Side-chain swaps in a nanobody against ribosomal protein bS20

The target is small ribosomal subunit protein bS20 from Ureaplasma: MANIVSNEKTYRHTQKVRKENHAKMSKLRTIVKKTRSSNEQAQLNEAYKVIDTTASKGVIHKNKANRLKSRTAKAFKTNLEVTA

The starting nanobody, numbered sequentially along its chain, is: EVQLLESGGGLVQPGGSLRLSCAASGFTFDDYSMSWVRQAPGKGPEWVSGINDEGGSTYYADSVKGRFTISRDNSKNTLYLQMNSLRAEDTAVYYCAKGKFFDDFSGDYDYRGQGTLVTVSS

Computed backbone of the complex, before any changes:
């Protein structure tokens, strides 16, 4: 009985965390995607903020966050050059 | 240097199954979407299937939907394509292709392997 209740509590907590992390990743991906097609520096700055926040919450590793920021900035610059 | 090595192709009868693998190296595999692209003799390349960087979203061309399953194992830097209910029209060289981002399936396949031949014939 106690082991069964303990396993269920652990399972429910794990599923809540996975759901919250999925939502944070969805928000992250949406912001990055919008930024890649934007001409506004403010949009790039917002993407940096969301990427850094996502890493600080442990959803992605800092190394992945740093690589994502670099690739996002490169795509943003390329988009500016094409649309200018 | 980006390297992609496809394997698992061969000769199979209609209705048969094959599982393709793609070993990746020279880049951070889990940062990028991946795709399978096939090219039949005398035809242009055809996008078959795609998977995002973490494997949570998968996409299929209508011609293979329900028969093929894309997957990846980021701990092994390996992309897979399970092909079931194969038909003669599936005969092609199959290439894995690295995306440029976590969700890029736009058809820009700057990086792809040498391919693996799948022949479906009685």
């Amino acid at each position: 009985m106690a082991n069964i209740v303990s396993n269920e509590k652990t399972y429910r907590h794990t599923q809540k965390v996975r759901k919250e992390n999925h939502a944070k990743m969805s928000k992250l991906r949406t912001i990055v995607k919008k930024t890649r097609s934007s001409n506004e520096q403010a949009q790039l700055n917002e993407a940096y903020k969301v990427i850094d926040t996502t890493a600080s919450k442990g959803v992605i590793h800092k190394n992945k966050a740093n690589r994502l920021k670099s690739r996002t900035a490169k795509a943003f610059k390329t988009n500016l050059e094409v649309t200018a | 240097e980006v390297q992609l090595l496809e394997s698992g192709g061969g000769l199979v009868q209609p209705g048969g199954s094959l599982r393709l693998s793609c070993a990746a190296s020279g880049f951070t595999f889990d940062d990028y979407s991946m795709s399978w692209v096939r090219q039949a003799p005398g035809k242009g390349p055809e996008w078959v299937s795609g998977i995002n960087d973490e494997g949570g979203s998968t996409y299929y061309a209508d011609s293979v939907k329900g028969r093929f399953t894309i997957s990846r194992d980021n701990s092994k830097n390996t992309l897979y394509l399970q092909m079931n209910s194969l038909r003669a029209e599936d005969t092609a060289v199959y290439y894995c292709a690295k995306g440029k981002f976590f969700d890029d399936f736009s058809g820009d396949y700057d990086y792809r392997g040498q391919g693996t031949l799948v022949t479906v014939s009685s």

All structures and effects on binding are computed, not measured, and may be mistaken.

The first mutant, D31W/N52F/E54W/F101Y, is expected to be a much weaker binder than the starting design. It cannot be placed reliably on the target, so its contacts are unknown. Originally, binder Asp31 forms salt bridges with target Lys64, Arg67 and Arg71, and binder Glu54 with target Arg29. Tryptophan cannot make these charge pairs, which may explain the loss.

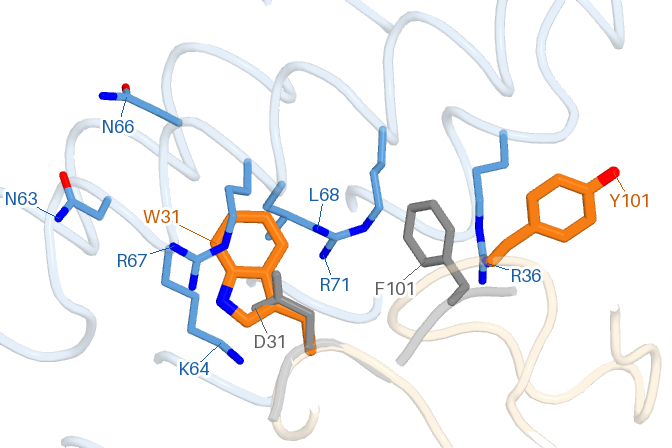
D31W and F101Y overlaid on the earlier pose near target Lys64, Arg67 and Arg71, with old side chains gray, new ones orange and target residues blue. Dashes in these pictures mark polar contacts in a single prediction; the text counts only contacts that most of the models share.

T28R/G56D/F101Y, also made from the starting design, is predicted to strengthen binding greatly. In CDR2, where Gly56 had no steady contact, Asp56 hydrogen-bonds to and rests against target His22 and pairs with target Arg29. Binder Asp30 gains a salt bridge to target Arg67 and binder Glu54 meets target Met25, although binder Asp31 loses its bridge to target Lys64. In CDR3, Phe101 touched target Val32, Arg36, Leu68, Arg71 and Thr72, of which Tyr101 keeps only Arg71. In CDR1, Arg28 lies against target Arg67 as threonine did, now with like charges close together. Asp56 is a plausible source of the gain, but its effect is not isolated. All three swaps are carried forward.

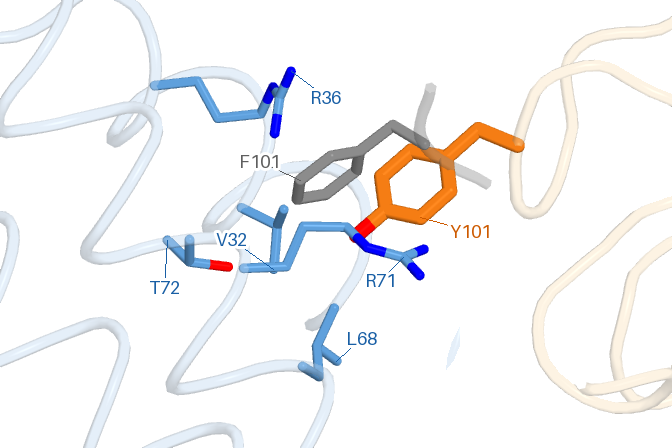
F101Y beside target Val32, Arg36, Leu68, Arg71 and Thr72.

E54D/F102D/G107P comes out far behind the best design so far in the prediction. Binder Glu54 reached target Met25, Ile60 and Lys64, whereas the shorter Asp54 pairs with Arg29 instead. Asp102 exchanges the phenylalanine's packing against target Arg29, Val32 and Lys33 for salt bridges to Arg29 and Arg36, and position 107 still has no steady contact. The new charge pairs may not make up for the lost packing.

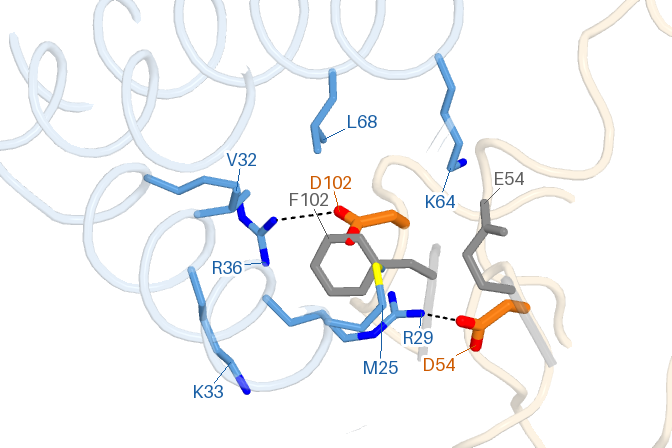
F102D and E54D among target Met25, Arg29, Arg36 and Lys64.

By the model, R28T/N52D/D56S/G107H is much less likely to bind. No dependable binding arrangement emerges. Ser56 lacks the charge that paired with target Arg29, and an acid at binder position 52, which lay against the same arginine, does not appear to compensate in this combination.

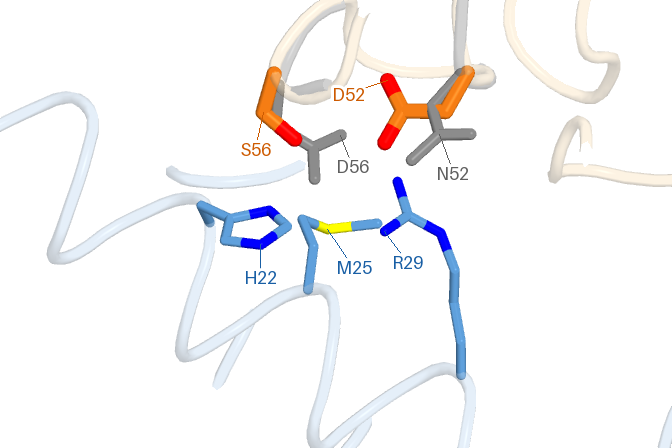
D56S and N52D overlaid on the earlier pose near target His22, Met25 and Arg29.

The mutant N52S/E54S/D56G/F102D is expected to reduce affinity sharply. Its placement is uncertain, but it removes two CDR2 acids, Glu54 and Asp56, that paired with target Lys64 and Arg29 respectively. The smaller replacements probably also offer less surface to target Met25 and His22.

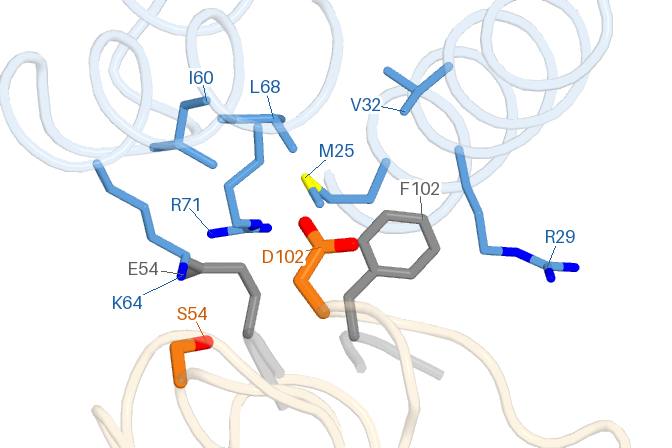
F102D and E54S with target Met25, Arg29, Val32 and Lys64.

N52S/F102E/G107P/D110E is expected to enhance affinity. Glu102 gives up the ring's contacts with target Val32 and Lys33, but still lies along Arg29 and adds salt bridges to Arg36 and Arg71. A long, flexible acid seems to suit this group of arginines. Ser52 only grazes target Arg29, where asparagine packed against it, and positions 107 and 110 have no steady contact before or after. Binder Glu54 loses contact with target Ile60, and binder Asp103 its bridge to target Lys33. The contacts point to Glu102, though the other swaps may contribute. All four are kept in the best design so far.

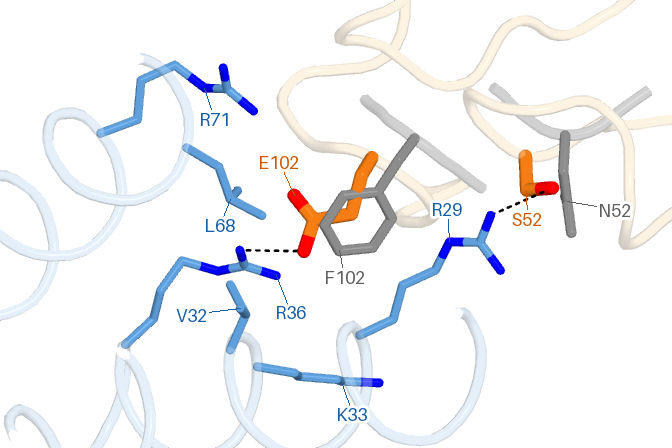
F102E and N52S among target Arg29, Val32, Arg36 and Arg71.

With R28T/E54D/D56G/E102D, the nanobody is expected to be a far weaker binder. The model finds no convincing fit. Binder Asp56 is no longer available to target His22 and Arg29, and the acids at binder positions 54 and 102 each shorten by one carbon, which may compromise their reach.

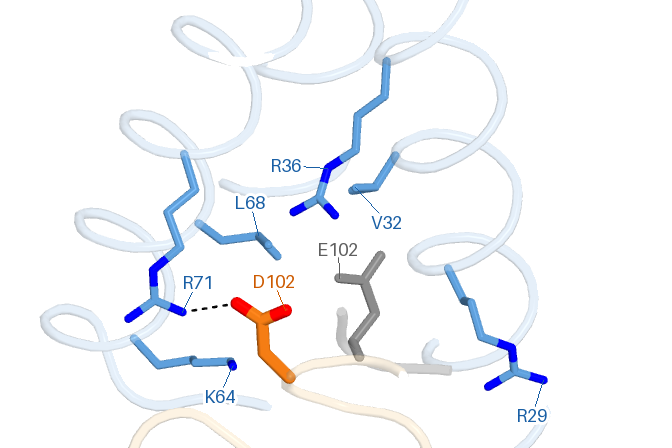
E102D with target Arg29, Arg36 and Arg71.

R28Y/D31E/Y101W is predicted to weaken binding markedly. Binder Asp31 had paired with target Arg67 and Arg71, while binder Arg28 and Tyr101 lay against target Arg67 and Arg36 respectively. Glu31 preserves the charge, so its length or the new rings could be responsible, but the structure is too uncertain to tell.

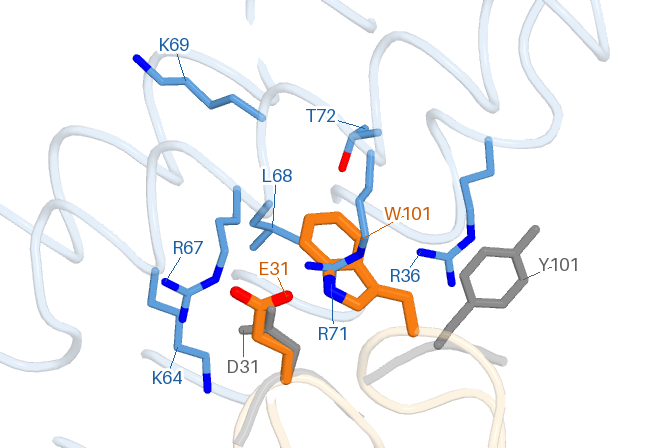
D31E and Y101W overlaid on the earlier pose near target Arg36, Arg67 and Arg71.

In the prediction, D30W/E54Q/D56M/E102W falls far behind. Four binder acids become neutral, giving up salt bridges to target Arg29, Arg36, Lys64, Arg67 and Arg71. No reliable new contacts can be assigned, but losing so much negative charge is likely to be costly against this basic surface.

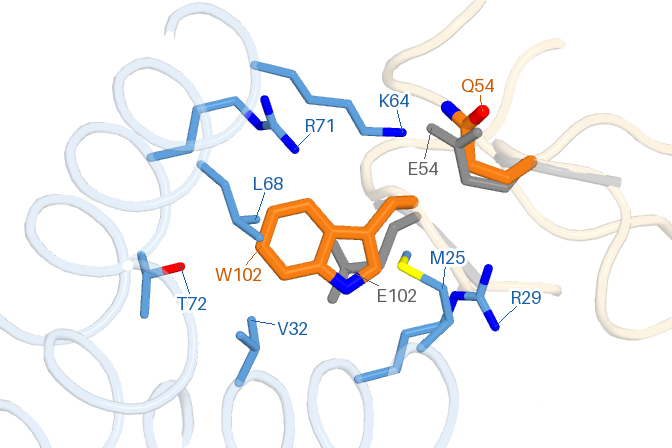
E102W and E54Q overlaid on the earlier pose near target Met25, Arg29, Lys64 and Arg71.

S52G/S57K/Y101N is much less likely to bind, according to the model. Its position on the target is unresolved. Binder Ser52 and Ser57 both skimmed target Arg29, so Lys57 could bring a repelling charge near it, while Gly52 may loosen the loop. Asn101 also lacks the ring that rested on target Arg36.

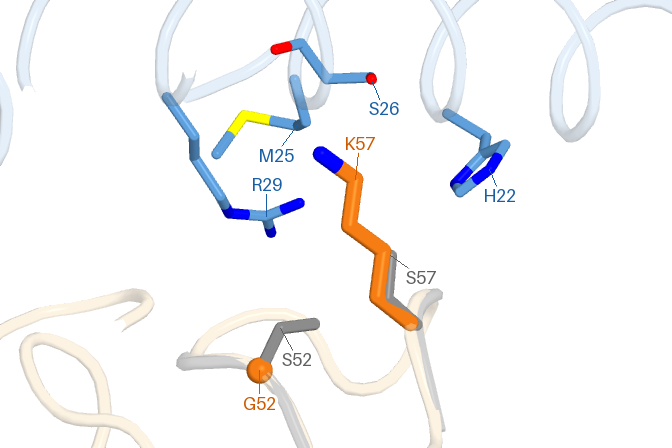
S57K and S52G overlaid on the earlier pose near target His22, Ser26 and Arg29.

A large reduction in affinity is expected for R28K/S52R/D56S/E102D. Lys28 behaves much like the arginine it replaces, but Arg52 puts a positive charge against target Arg29. Ser56 loses the bridge to that arginine and hardly reaches target His22. Asp102 keeps the bridge to target Arg71 and touches Leu68, but no longer pairs with Arg36. Binder Glu54 also leaves target Met25 and Lys64, suggesting a wider disturbance of CDR2.

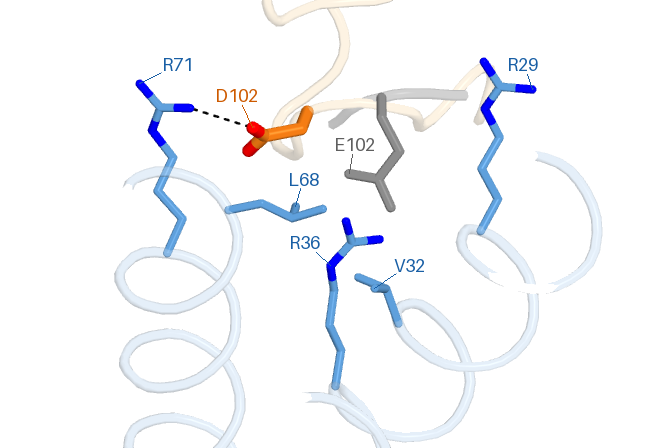
E102D beside target Arg29, Arg36, Leu68 and Arg71.

D53F/E54V/S57T/E102P is expected to be a much weaker binder than the best design so far. Binder Asp53 had bridged to target Arg29 and Lys64, binder Glu54 to target Lys64, and binder Glu102 to target Arg36 and Arg71. The model settles on no clear arrangement for the mutant, but the nonpolar replacements of these three acids cannot form such pairs, which probably accounts for much of the loss.

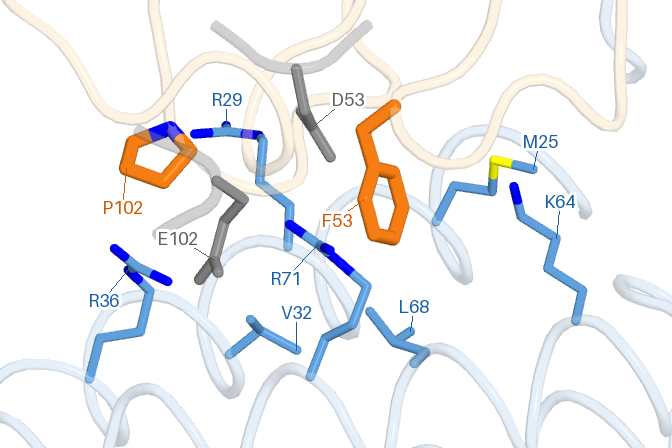
E102P and D53F with target Arg29, Arg36, Lys64 and Arg71.

The mutant D56P/Y101L/D103S is predicted to weaken binding substantially. Pro56 still rests on target His22, but the hydrogen bonds to it and the salt bridge to Arg29 disappear. Leu101 and Ser103 retain contact with target Arg36 and Arg29 respectively, while binder Glu102 comes away from Arg29. Since packing largely survives, the lost polar contacts and negative charge are the likelier explanation.

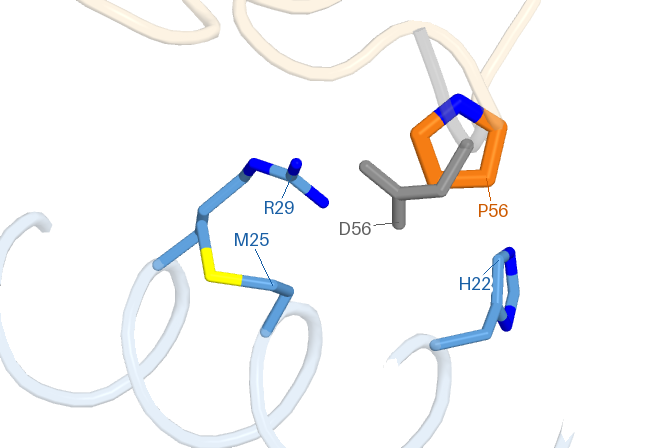
D56P beside target His22, Met25 and Arg29.

Y32A/S57K/Y101R/D103E comes out far behind in the prediction. It has no trustworthy modelled placement. Binder Tyr32 only brushed target Arg71, and Glu103 conserves a charge. Lys57 and Arg101, however, add positive charge at sites that adjoined target Arg29 and Arg36, so repulsion is a reasonable guess.

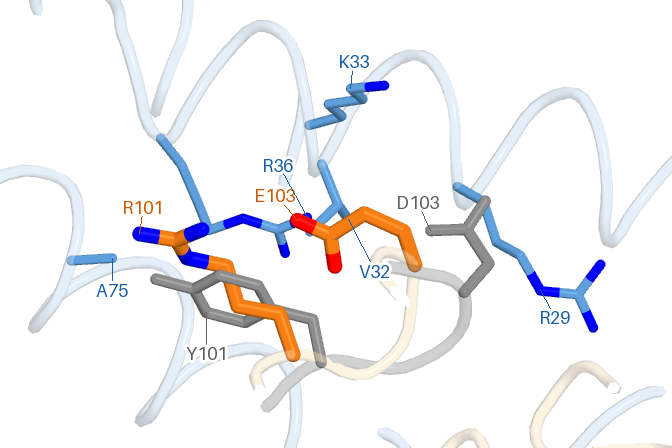
D103E and Y101R overlaid on the earlier pose near target Arg29, Lys33 and Arg36.

S52D/E54D/D56G is expected to reduce affinity greatly. Asp52 and Asp54 both pair with target Arg29, but position 54 gives up target Met25 and Lys64, and Gly56 keeps only the backbone hydrogen bond to target His22. Gains elsewhere, including a bridge from binder Asp31 to target Lys64 and a hydrogen bond from binder Ser57 to target His22, do not rescue it. The loop's net charge is unchanged, which suggests that the placement of its acids matters as well as their number.

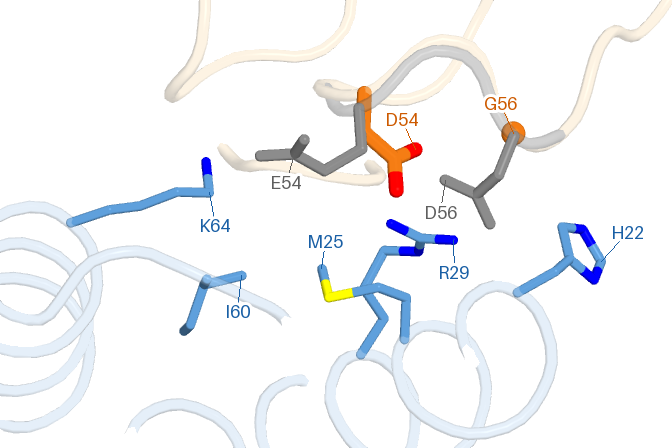
E54D and D56G among target His22, Met25, Arg29 and Lys64.

The model makes R28T/S52D/E110D far less likely to bind and cannot place it with confidence. Thr28 removes a like charge beside target Arg67, Asp52 offers an acid near target Arg29, and binder position 110 had no steady contact. These swaps look harmless or helpful, so the contacts do not explain the result.

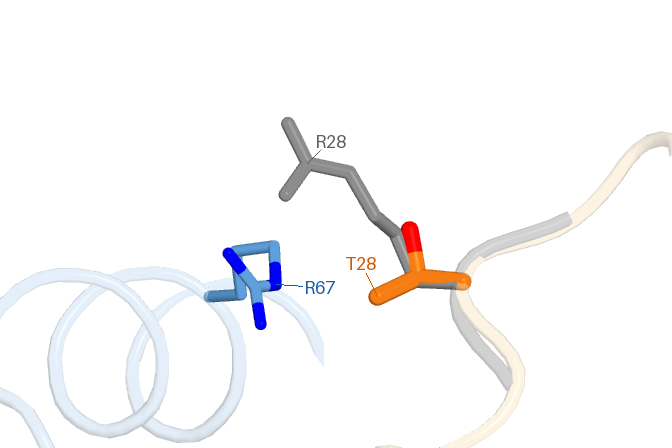
R28T overlaid on the earlier pose beside target Arg67.

Much weaker binding is predicted for D31S/D53K/S57H. Ser31 lacks the charge that paired with target Arg67 and Arg71, and Lys53 reverses the charge that bridged target Arg29 and Lys64. His57 adds bulk where serine made only light contact. Lost attraction and new repulsion are plausible causes, although the mutant's own contacts remain uncertain.

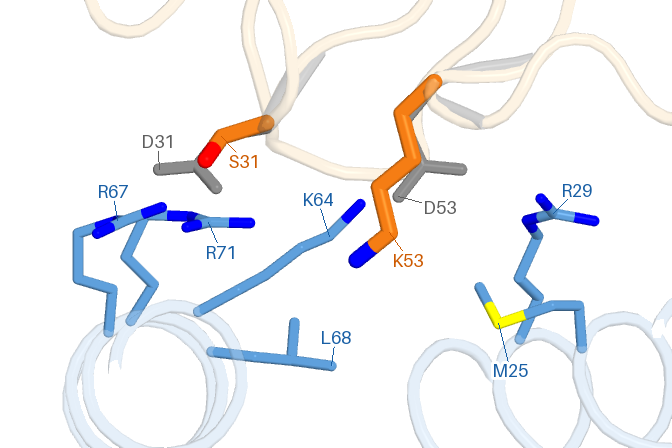
D31S and D53K overlaid on the earlier pose near target Arg29, Lys64, Arg67 and Arg71.

Y32T/S52D/Y101F/D103R trails the best design so far by a wide margin in the prediction. No reliable complex emerges. Binder Asp103 lay against target Arg29, so an arginine there may be repelled. Thr32 removes a ring near target Arg71, Asp52 adds an acid near target Arg29 and Phe101 drops a hydroxyl near target Arg36, but their separate effects are unknown.

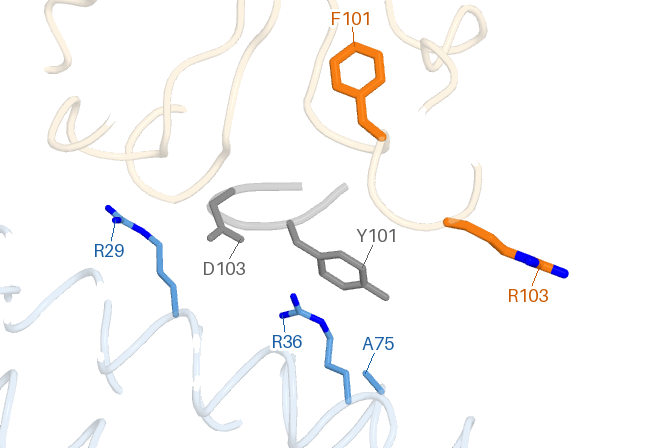
Y101F and D103R overlaid on the earlier pose near target Arg29, Arg36 and Ala75.

The best design overall carries T28R/N52S/G56D/F101Y/F102E/G107P/D110E. It is expected to be a far stronger binder than the starting nanobody, and its interface is modelled with moderate confidence. Its sequence is: EVQLLESGGGLVQPGGSLRLSCAASGFRFDDYSMSWVRQAPGKGPEWVSGISDEGDSTYYADSVKGRFTISRDNSKNTLYLQMNSLRAEDTAVYYCAKGKYEDDFSPDYEYRGQGTLVTVSS

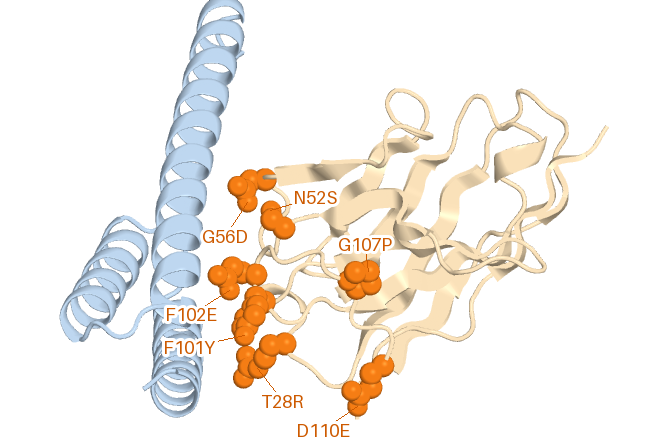
The whole final complex, with the target pale blue, the binder pale orange and the side chains that differ from the start as orange spheres.

The predictions favor a binder that presents well-placed acids from all three CDRs to the target's basic helices. In CDR1, Asp30 pairs with target Arg67, and Asp31 with target Arg67 and Arg71. In CDR2, Asp53 spans target Arg29 and Lys64, Glu54 reaches target Met25 and Lys64, and Asp56 engages target His22 and Arg29. In CDR3, Glu102 bridges target Arg36 and Arg71, flanked by the ring of Tyr101 on target Arg36 and by Asp103 on target Arg29. Length appears to matter, with glutamate preferred to aspartate at binder positions 54 and 102.

The predictions disfavor combinations that remove these acids, replace them with nonpolar residues, or put positive charge at binder positions 52, 53, 57, 101 or 103. More negative charge is not always favored, since every mutant with Asp52 falls behind, while binder Arg28 is tolerated next to target Arg67. Because every mutant combines several swaps, these preferences at single positions remain inferences.